Student: The target is Rex, a bacterial redox-sensing transcriptional repressor. Which site does the minibinder use?

Target sequence: MSGQYRDYPKHLIRKLPRYYRYLNEQKQLGREYISSNELALLMGISPSQVRQDFNRFLYNGYHGVGYNVSAILEQITELLDLKTKKNTIIIGAGNLGQSLSNYDELKNCGFEIKAFFDINPKLTGAVINGIKVFDMDKIGEYIEAENIVAAILALPTEGTSEIARKISEYGVTMFLNFNPVFFEFERDVFIENVHIDDNLMMLSYKGAGERNDEK

Starting binder: SLYFRQAQLLAENMAKLAREAGGVDDGEVDRLLAAYKAILRRVRGDRDKLRRIAEAFVRAIDASGYDKMSGEELAELLRQQVAEAQRIADEN

Predicted complex (target, then binder):
């Protein structure tokens, strides 16, 4: 039902987090307005593309001196549903999971970490960054009781896909996945995969290009 | 500071545009970007100078039709910003 009013092109939606990041930085600098020229340069796109993007979802953002920074941020916040509280669990209480539980940007996007779950029974009952680690056997009961809708997958094991599939049956519909192996889900789940190796491959390419230029 | 980050990002993206537009020596563009970044590092503890350097770049962007410029014109705009950043950095 809520998605009916957000029939925007996917390529525009994929740009919104980058727009948000740059505009939030400008707001912190005290900027009230930003030109399409400046924002386009920050984004690495053309000024006409910025104007086209904003014409599709910003009706009150433009003024003669540019776009109102706070107004755009509010509209992006609403469009991306960043204010809705999304009860979230972390699967994996290792170093990655613990680091993610302290990451303030999760809360800024509405993801509220309620619990850890780990396959290691020695961790049951631990409190990490103020968040309790629960027994994996209790996960279905917990999801239902606490209205969990999102999970962060921070386990490095092949069993992660089976855990993710199982918890989707209990009502988890949103996944942030740090172990991007192939997943097969039933319909109605949403997943964002984090590919650190993509960044490393690009870094390796950039470094090799510099060595080759020395010839 | 956020001014350091802003100035660096504007310069990096302008250098990228100049290389993509072609007709310019990529090595010269790379040297201009490196010079600009070196100036930013030299004054990174001076928030007022960083603000003025970033604002000078923003004014040049807003006054220009950079999206219609050749790679050589973009490199010249970057060169002008290196010179302006140098002047600001050298002030007492």
């Amino acid at each position: 039902m809520s998605g009916q009013y957000r029939d925007y092109p996917k390529h525009l939606i994929r740009k919104l987090p980058r727009y948000y990041r740059y505009l939030n930085e400008q707001k912190q600098l005290g900027r009230e307005y930003i030109s399409s020229n400046e924002l386009a340069l920050l984004m690495g796109i053309s000024p006409s593309q910025v104007r086209q993007d904003f014409n599709r979802f910003l009706y009150n953002g433009y003024h003669g001196v540019g776009y109102n920074v706070s107004a755009i941020l509010e509209q992006i916040t609403e469009l991306l549903d960043l204010k809705t509280k999304k009860n979230t669990i972390i699967i994996g209480a290792g170093n990655l999971g613990q680091s993610l539980s302290n990451y303030d940007e999760l809360k800024n996007c509405g993801f509220e970490i309620k619990a850890f779950f780990d396959i290691n029974p020695k961790l049951t009952g631990a409190v990490i960054n103020g968040i309790k680690v629960f027994d994996m056997d209790k996960i279905g009961e917990y999801i239902e009781a606490e209205n969990i809708v999102a999970a962060i997958l921070a386990l490095p094991t092949e069993g992660t896909s089976e855990i993710a599939r199982k918890i989707s049956e209990y009502g988890v519909t949103m996944f942030l996945n740090f172990n991007p192996v192939f997943f097969e889900f039933e319909r109605d789940v949403f997943i964002e995969n984090v590919h650190i190796d993509d960044n490393l491959m690009m870094l390796s390419y950039k470094g090799a290009g510099e060595r080759n230029d020395e010839k | 500071s956020l001014y350091f980050r802003q100035a660096q990002l504007l310069a990096e993206n302008m250098a990228k545009l100049a290389r993509e537009a072609g007709g310019v020596d990529d090595g010269e563009v790379d040297r201009l970007l490196a010079a600009y970044k070196a100036i930013l590092r030299r004054v990174r503890g001076d928030r007022d100078k960083l603000r003025r350097i970033a604002e000078a770049f923003v004014r040049a962007i807003d006054a220009s039709g950079y999206d219609k410029m050749s790679g050589e014109e973009l490199a010249e705009l970057l060169r002008q910003q290196v010179a302006e950043a140098q002047r600001i950095a050298d002030e007492n």

Tutor: A mostly helical surface, where target L29, L41 and L42 lie among acidic E25 and E38 and polar Q26 and N37. The binder covers it with helices 1 and 3 and a loop. Every structure and effect here comes from computer prediction, not measurement.

Student: The first candidate has N to T at position 13, I to L at position 61 and Y to F at position 66. All three originals touch target L41, and N13 and Y66 hydrogen-bond to the target's backbone. Worth it?

Tutor: Probably not; binding is predicted to fall. L61 adds a backbone hydrogen bond to target N37, and T13 and F66 still touch L41 but lose their hydrogen bonds, which may be the cost. The starting design remains the incumbent, the best so far, on which the next candidate is built.

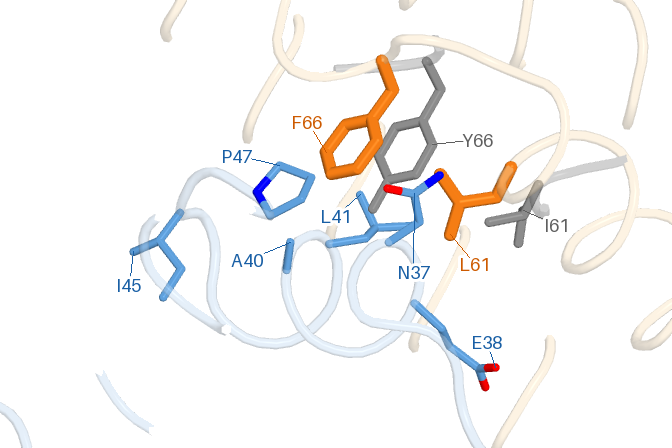
Y to F at position 66 and I to L at position 61, old side chains gray and new orange, with target N37, E38, A40, L41, I45 and P47 in blue. The close-ups each come from a single predicted structure, whose polar contacts are dashed; the text follows the consensus of the predictions, so the two can differ.

Student: Next come S to N at position 1, R to K at position 5 and A to R at position 21. Only R5 has steady contacts, forming a salt bridge with target E25 near target R21. Is affinity left intact?

Tutor: Predicted affinity actually increases, and this becomes the incumbent. K5 keeps the salt bridge without sitting close to target R21. Less repulsion between positive charges is a plausible reason, though that substitution isn't isolated.

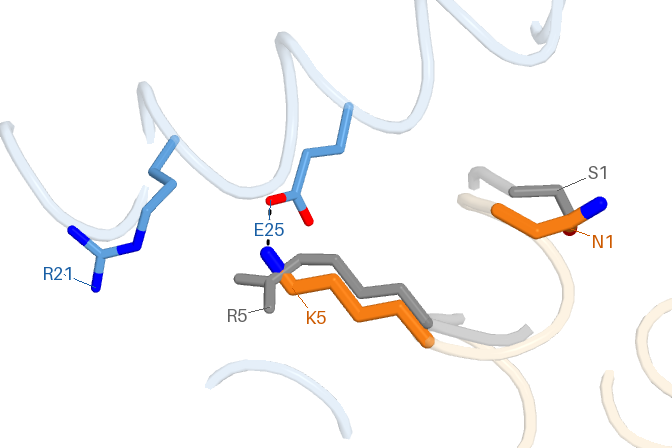
R to K at position 5 and S to N at position 1, with target R21 and E25.

Student: Y3, on helix 1, rests against target L29. In what direction, if any, would Y to F at position 3 move binding?

Tutor: Downward, in the prediction. F3 still rests against L29, so the contacts don't explain why the hydroxyl matters.

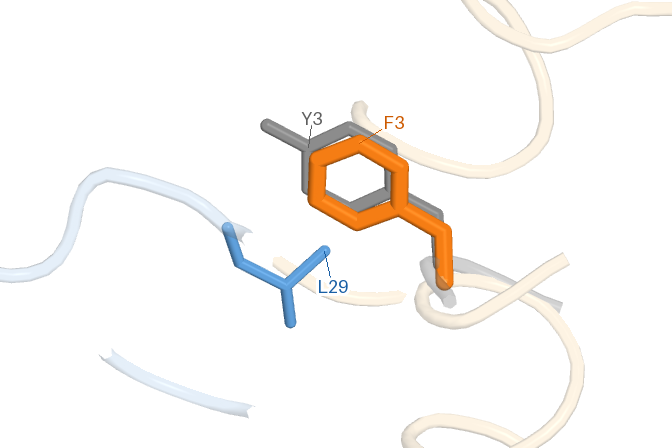
Y to F at position 3, beside target L29.

Student: Consider L to K at position 2, L to E at position 10 and D to E at position 67. L2 touches target E25, Q28 and L29; L10 touches target L41 and L42; D67 touches target P47. Worth making?

Tutor: Probably not; predicted binding falls sharply, and no reliable bound arrangement emerges. Putting charges against the target's leucines may spoil the hydrophobic packing.

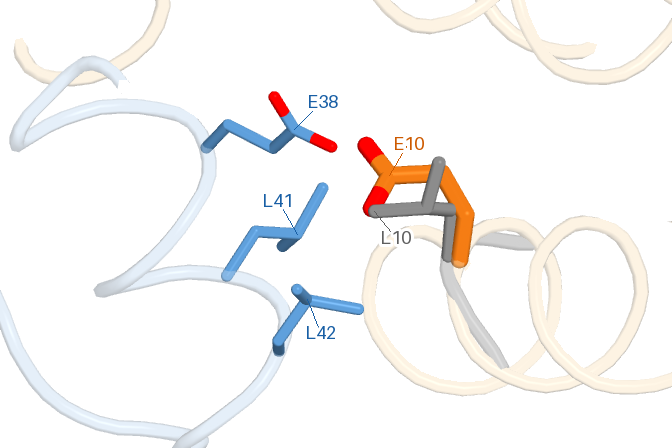
L to E at position 10, overlaid on the incumbent's pose, with target E38, L41 and L42.

Student: V58, on helix 3, sits against target E38. Does V to W at position 58 leave affinity intact?

Tutor: No, predicted affinity drops. W58 reaches target L29 and R31 and hydrogen-bonds to E38, while binder Q6 trades its bond with E38 for one with target E25. The large ring may be competing with Q6, so added contacts needn't mean a gain.

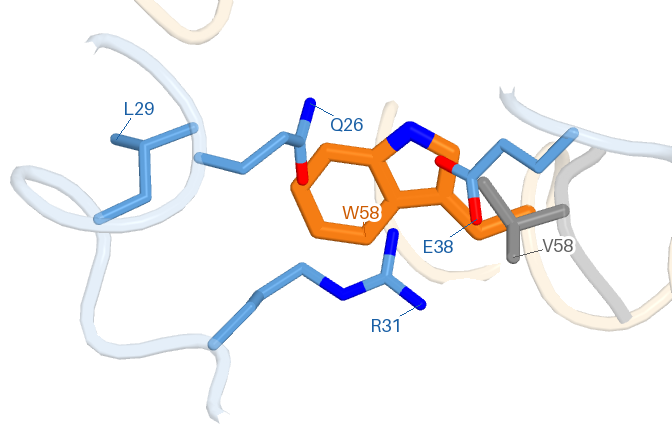
V to W at position 58, with target Q26, L29, R31 and E38.

Student: Which way, if any, would L to F at position 2 move binding? That leucine lies across target E25, Q28 and L29.

Tutor: Steeply downward, by prediction. F2 keeps only L29, and its neighbors suffer: Y3 leaves target L29, K5 stops packing against E25, and Q6 loses its bond to Q26. The ring probably shifts the start of helix 1.

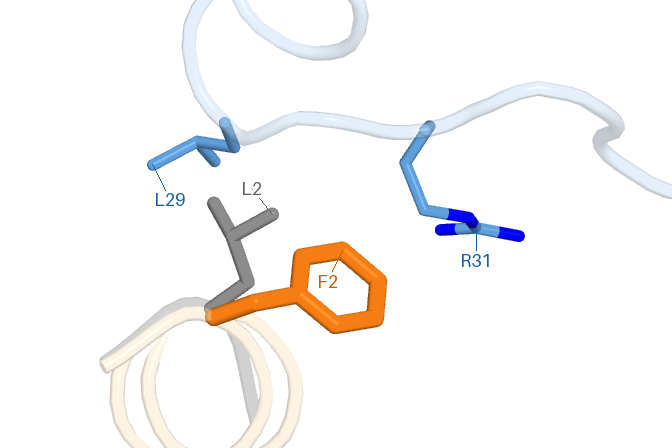
L to F at position 2, with the old binder overlaid on the new pose, near target L29 and R31.

Student: How about M to Y at position 14, G to D at position 27 and Y to L at position 66? M14 grazes target L41, G27 has no lasting contact, and Y66 bonds to the backbone of target N37 and L41. Worthwhile?

Tutor: Probably not; weaker binding is expected. Y14 meets target L41, L66 meets N37, L41 and P47, and binder D67 gains a salt bridge with target R51. But leucine cannot make tyrosine's hydrogen bonds, and binder N13 loses its bond to target L42. As with phenylalanine at 66, the missing hydroxyl may matter.

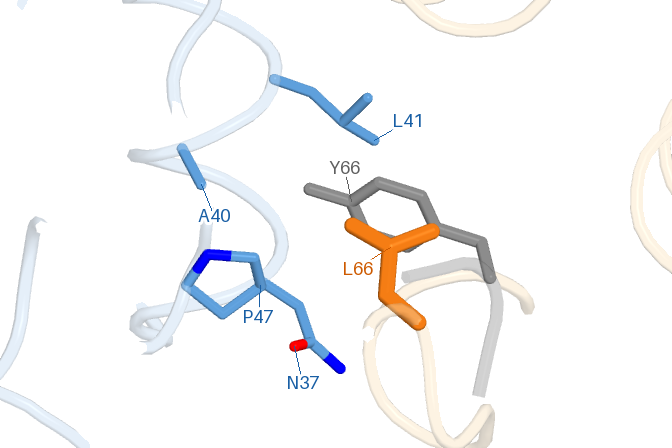
Y to L at position 66, with target N37, A40, L41 and P47.

Student: Does affinity survive L to F at position 9, D to I at position 62 and Y to E at position 66? L9 touches target Y22 and L42, D62 hydrogen-bonds to target S35, and Y66 holds target N37 and L41.

Tutor: No, predicted affinity drops greatly, and the binder can't be placed with confidence. Crowding at 9, a lost hydrogen bond at 62 and a charge replacing the ring at 66 could each contribute.

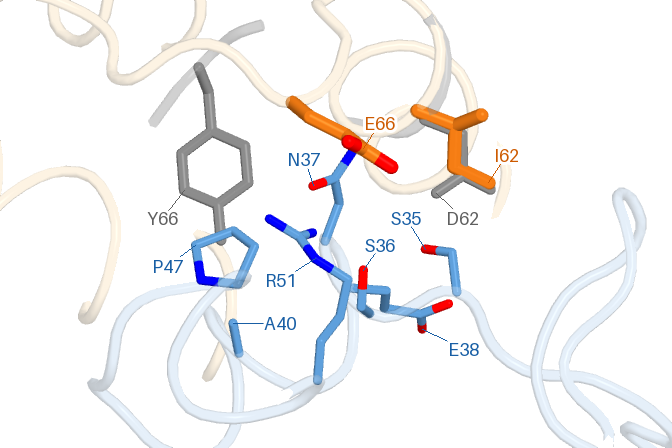
Y to E at position 66 and D to I at position 62, overlaid on the incumbent's pose, with target S35, S36, N37, E38, A40, P47 and R51.

Student: Where would Y to S at position 3, L to E at position 10 and V to A at position 58 take binding? Y3 contacts target L29, L10 target L41 and L42, and V58 target E38.

Tutor: Far downward, as computed, with no dependable structure to inspect. All three remove nonpolar surface. Both candidates carrying E10 fare badly, which suggests it suits the target's leucines poorly, but it never appears alone.

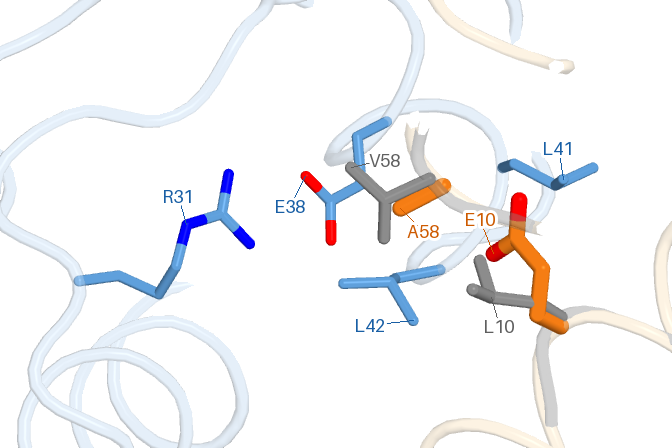
L to E at position 10 and V to A at position 58, overlaid on the incumbent's pose, with target R31, E38, L41 and L42.

Student: I61, on helix 3, leans on target N37 and L41. Is I to T at position 61 worth it?

Tutor: Probably not; a loss in binding is predicted. T61 touches the same residues, but being smaller and more polar, it may cover L41 less well.

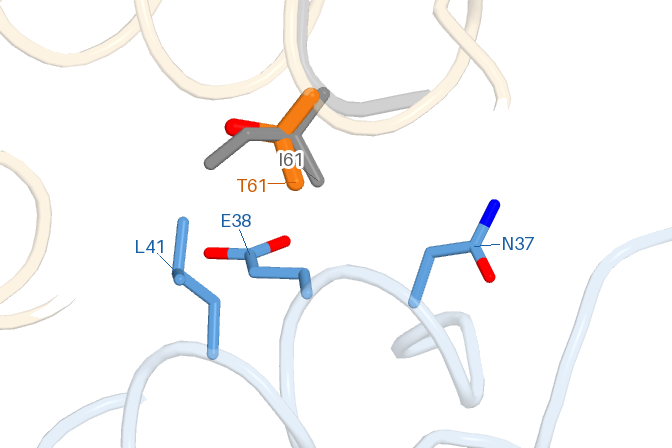
I to T at position 61, with target N37, E38 and L41.

Student: Take L to A at position 2, D to E at position 62 and Y to G at position 66. L2 meets target E25, Q28 and L29, D62 bonds to target S35, and Y66 to target N37 and L41. Does affinity hold?

Tutor: No, a large drop is predicted, and the binder's placement is uncertain. Alanine and glycine strip side-chain bulk from separate parts of the interface, a likely cause. The effect of the longer acid at 62 can't be separated.

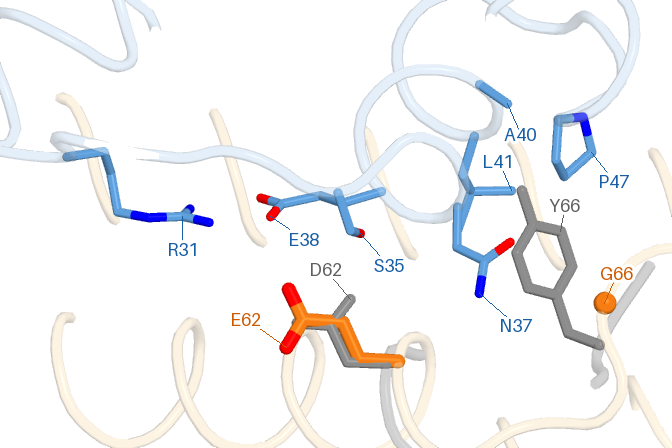
Y to G at position 66 and D to E at position 62, overlaid on the incumbent's pose, with target R31, S35, N37, E38, A40, L41 and P47.

Student: In what direction would L to Y at position 2 move binding, given leucine's packing against target E25, Q28 and L29?

Tutor: Sharply downward, in the prediction. Y2 keeps those contacts and adds a hydrogen bond to Q28, but binder K5 loses its packing and salt bridge with target E25. Together with phenylalanine, this suggests that an aromatic ring here unsettles its neighbors.

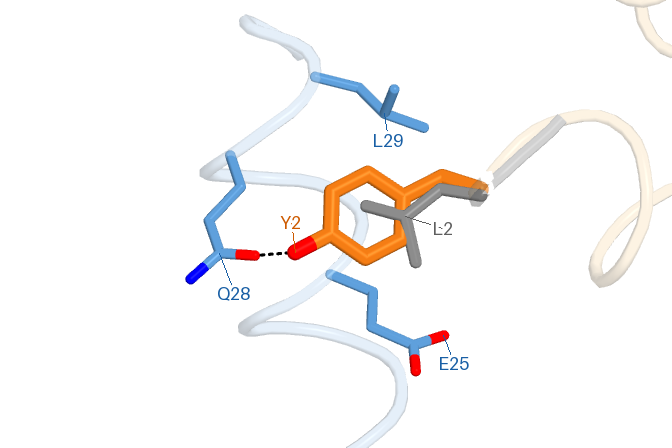
L to Y at position 2, with target E25, Q28 and L29.

Student: Q6, on helix 1, hydrogen-bonds to target Q26 and E38. I'm thinking about Q to W at position 6. Worth it?

Tutor: Probably, yes. A gain in binding is predicted, and W6 joins the incumbent. It keeps a hydrogen bond to target E38 and lies against Q26, L29 and R31. The indole probably helps by burying more surface while still offering a hydrogen-bond donor.

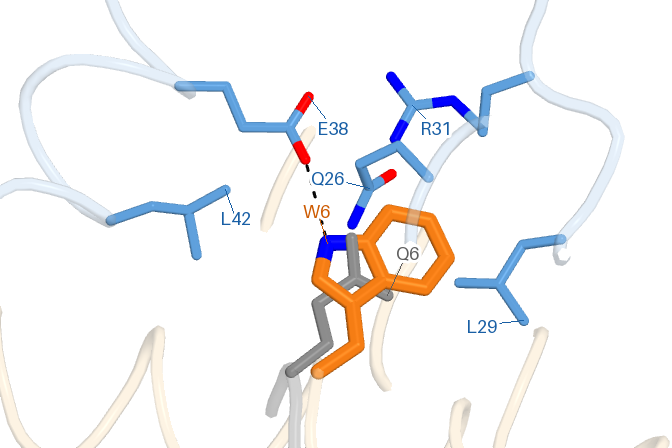
Q to W at position 6, with target Q26, L29, R31, E38 and L42.

Student: Do L to V at position 9, M to Q at position 14 and D to K at position 62 leave affinity intact? L9 touches target Y22 and L42, M14 now rests on target L41, and D62 bonds to target S35.

Tutor: No, computed affinity falls a long way, with no trustworthy bound structure. Shorter reach at 9, added polarity at 14 and reversed charge at 62 are all possible causes.

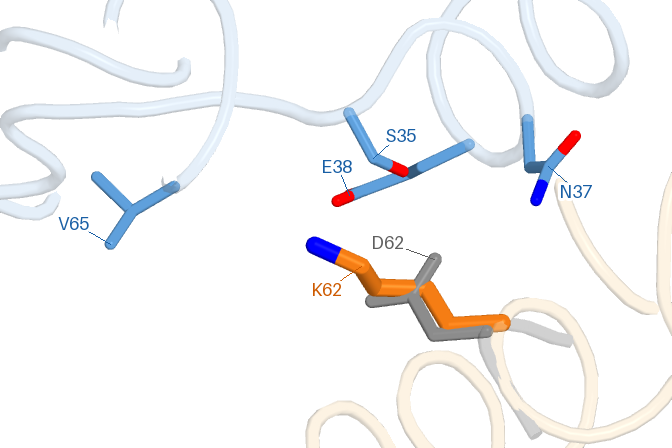
D to K at position 62, overlaid on the incumbent's pose, with target S35, N37, E38 and V65.

Student: Which way does binding go with L to A at position 2, L to V at position 9 and M to H at position 14? The originals' partners include target L29, L42 and L41, respectively.

Tutor: Far downward, by prediction. H14 still meets L41, but A2 only brushes L29 and V9 hardly reaches L42. Binder Y66 also loses its bonds to the target's backbone. The shorter side chains probably leave helix 1 poorly seated.

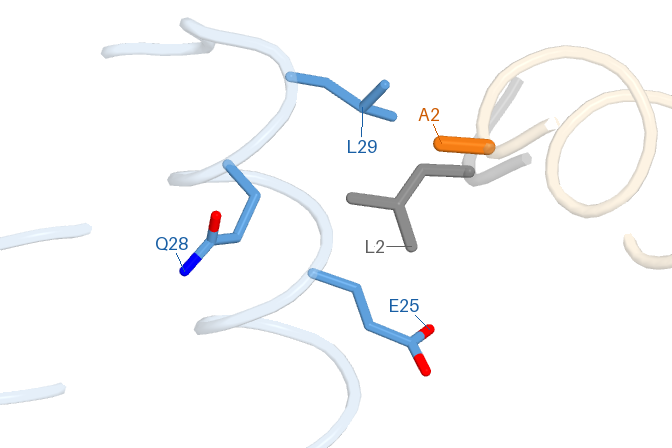
L to A at position 2, with target E25, Q28 and L29.

Student: Are N to L at position 13, V to N at position 58 and I to F at position 61 worth making? N13 bonds to the backbone of target L41 and L42, V58 touches target E38, and I61 target N37 and L41.

Tutor: Probably not; much weaker binding is predicted, and no convincing pose appears. Leucine cannot reproduce the amide's hydrogen bonds, though the helix 3 substitutions may hurt as well.

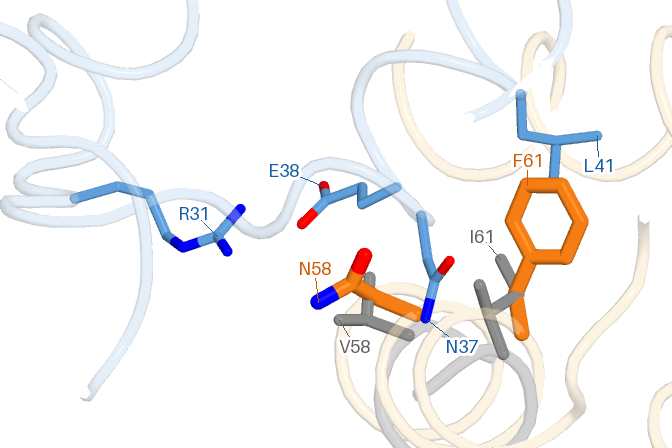
I to F at position 61 and V to N at position 58, overlaid on the incumbent's pose, with target R31, N37, E38 and L41.

Student: Is affinity preserved with N to I at position 13, D to Y at position 30 and V to N at position 58? N13 and V58 have those same partners, and D30, on helix 2, has no regular one.

Tutor: No, predicted affinity plunges, again without a reliable placement. This candidate shares a nonpolar residue at 13 and asparagine at 58 with the previous one, so either could be responsible.

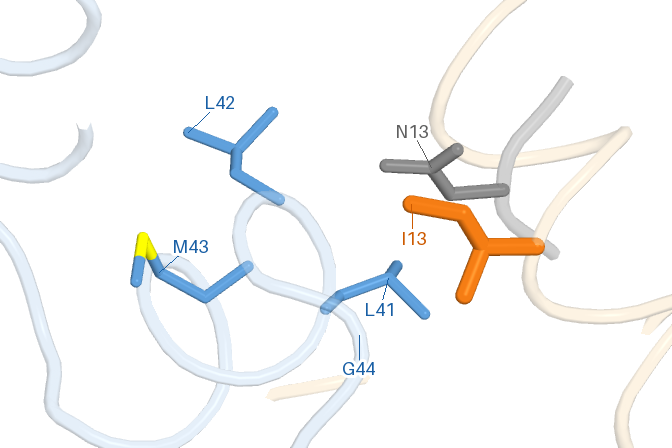
N to I at position 13, with target L41, L42, M43 and G44.

Student: In what direction would W to R at position 6, G to A at position 27 and A to L at position 54 move binding? W6 touches target Q26, L29 and R31 and bonds to E38; the others make no steady contact.

Tutor: Upward, in the prediction, so all three are kept. R6 forms salt bridges with target E25 and E38, hydrogen-bonds to Q26 and the backbone of Y22, and touches L42. L54 grazes target L29 and R31, A27 stays clear, and binder L10 now also meets target E38. Pairing with the acids plausibly outweighs arginine's closeness to positive target R31, but no substitution can take sole credit.

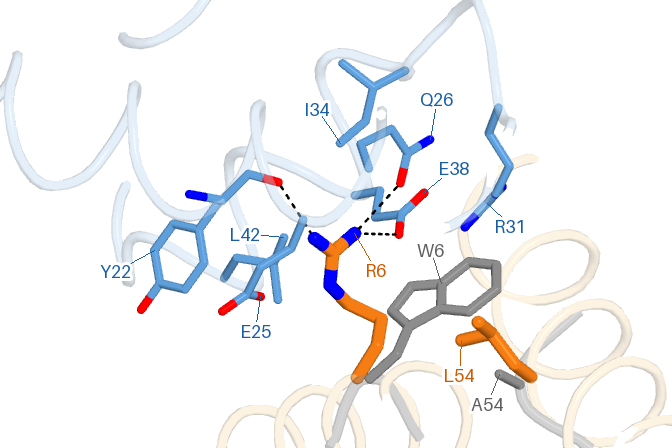
W to R at position 6 and A to L at position 54, with target Y22, E25, Q26, R31, I34, E38 and L42.

Student: Which design is best overall?

Tutor: That one, predicted to bind far better than the start. It carries N1, K5, R6, R21, A27 and L54.

Final binder: NLYFKRAQLLAENMAKLARERGGVDDAEVDRLLAAYKAILRRVRGDRDKLRRILEAFVRAIDASGYDKMSGEELAELLRQQVAEAQRIADEN

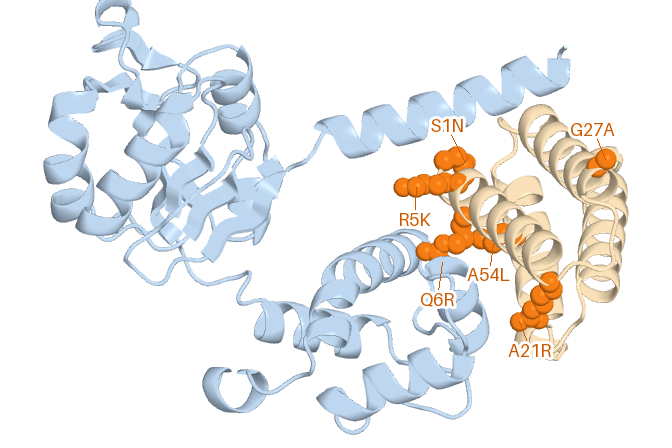
The whole final complex, target pale blue and binder pale orange, with side chains that differ from the start as orange spheres.

Student: So what does this target want from a binder?

Tutor: The predictions favor nonpolar cover for the target's leucines, with polar partners alongside. On helix 1, that means L2 and Y3 against target L29, and L9, L10 and M14 over target L41 and L42. They favor lysine at 5 facing target E25, and a large hydrogen-bond donor at 6 facing target E38: tryptophan, or arginine in the best design.

Elsewhere they favor keeping N13 and Y66, which bond to the target's backbone, aliphatic V58 and I61, and D62 against target S35. They disfavor aromatic rings at 2, phenylalanine at 3, tryptophan at 58 and threonine at 61. Shrinking or charging the interface leucines and removing the hydrogen-bonding groups at 13 and 66 also look unfavorable, though that evidence comes from combined substitutions.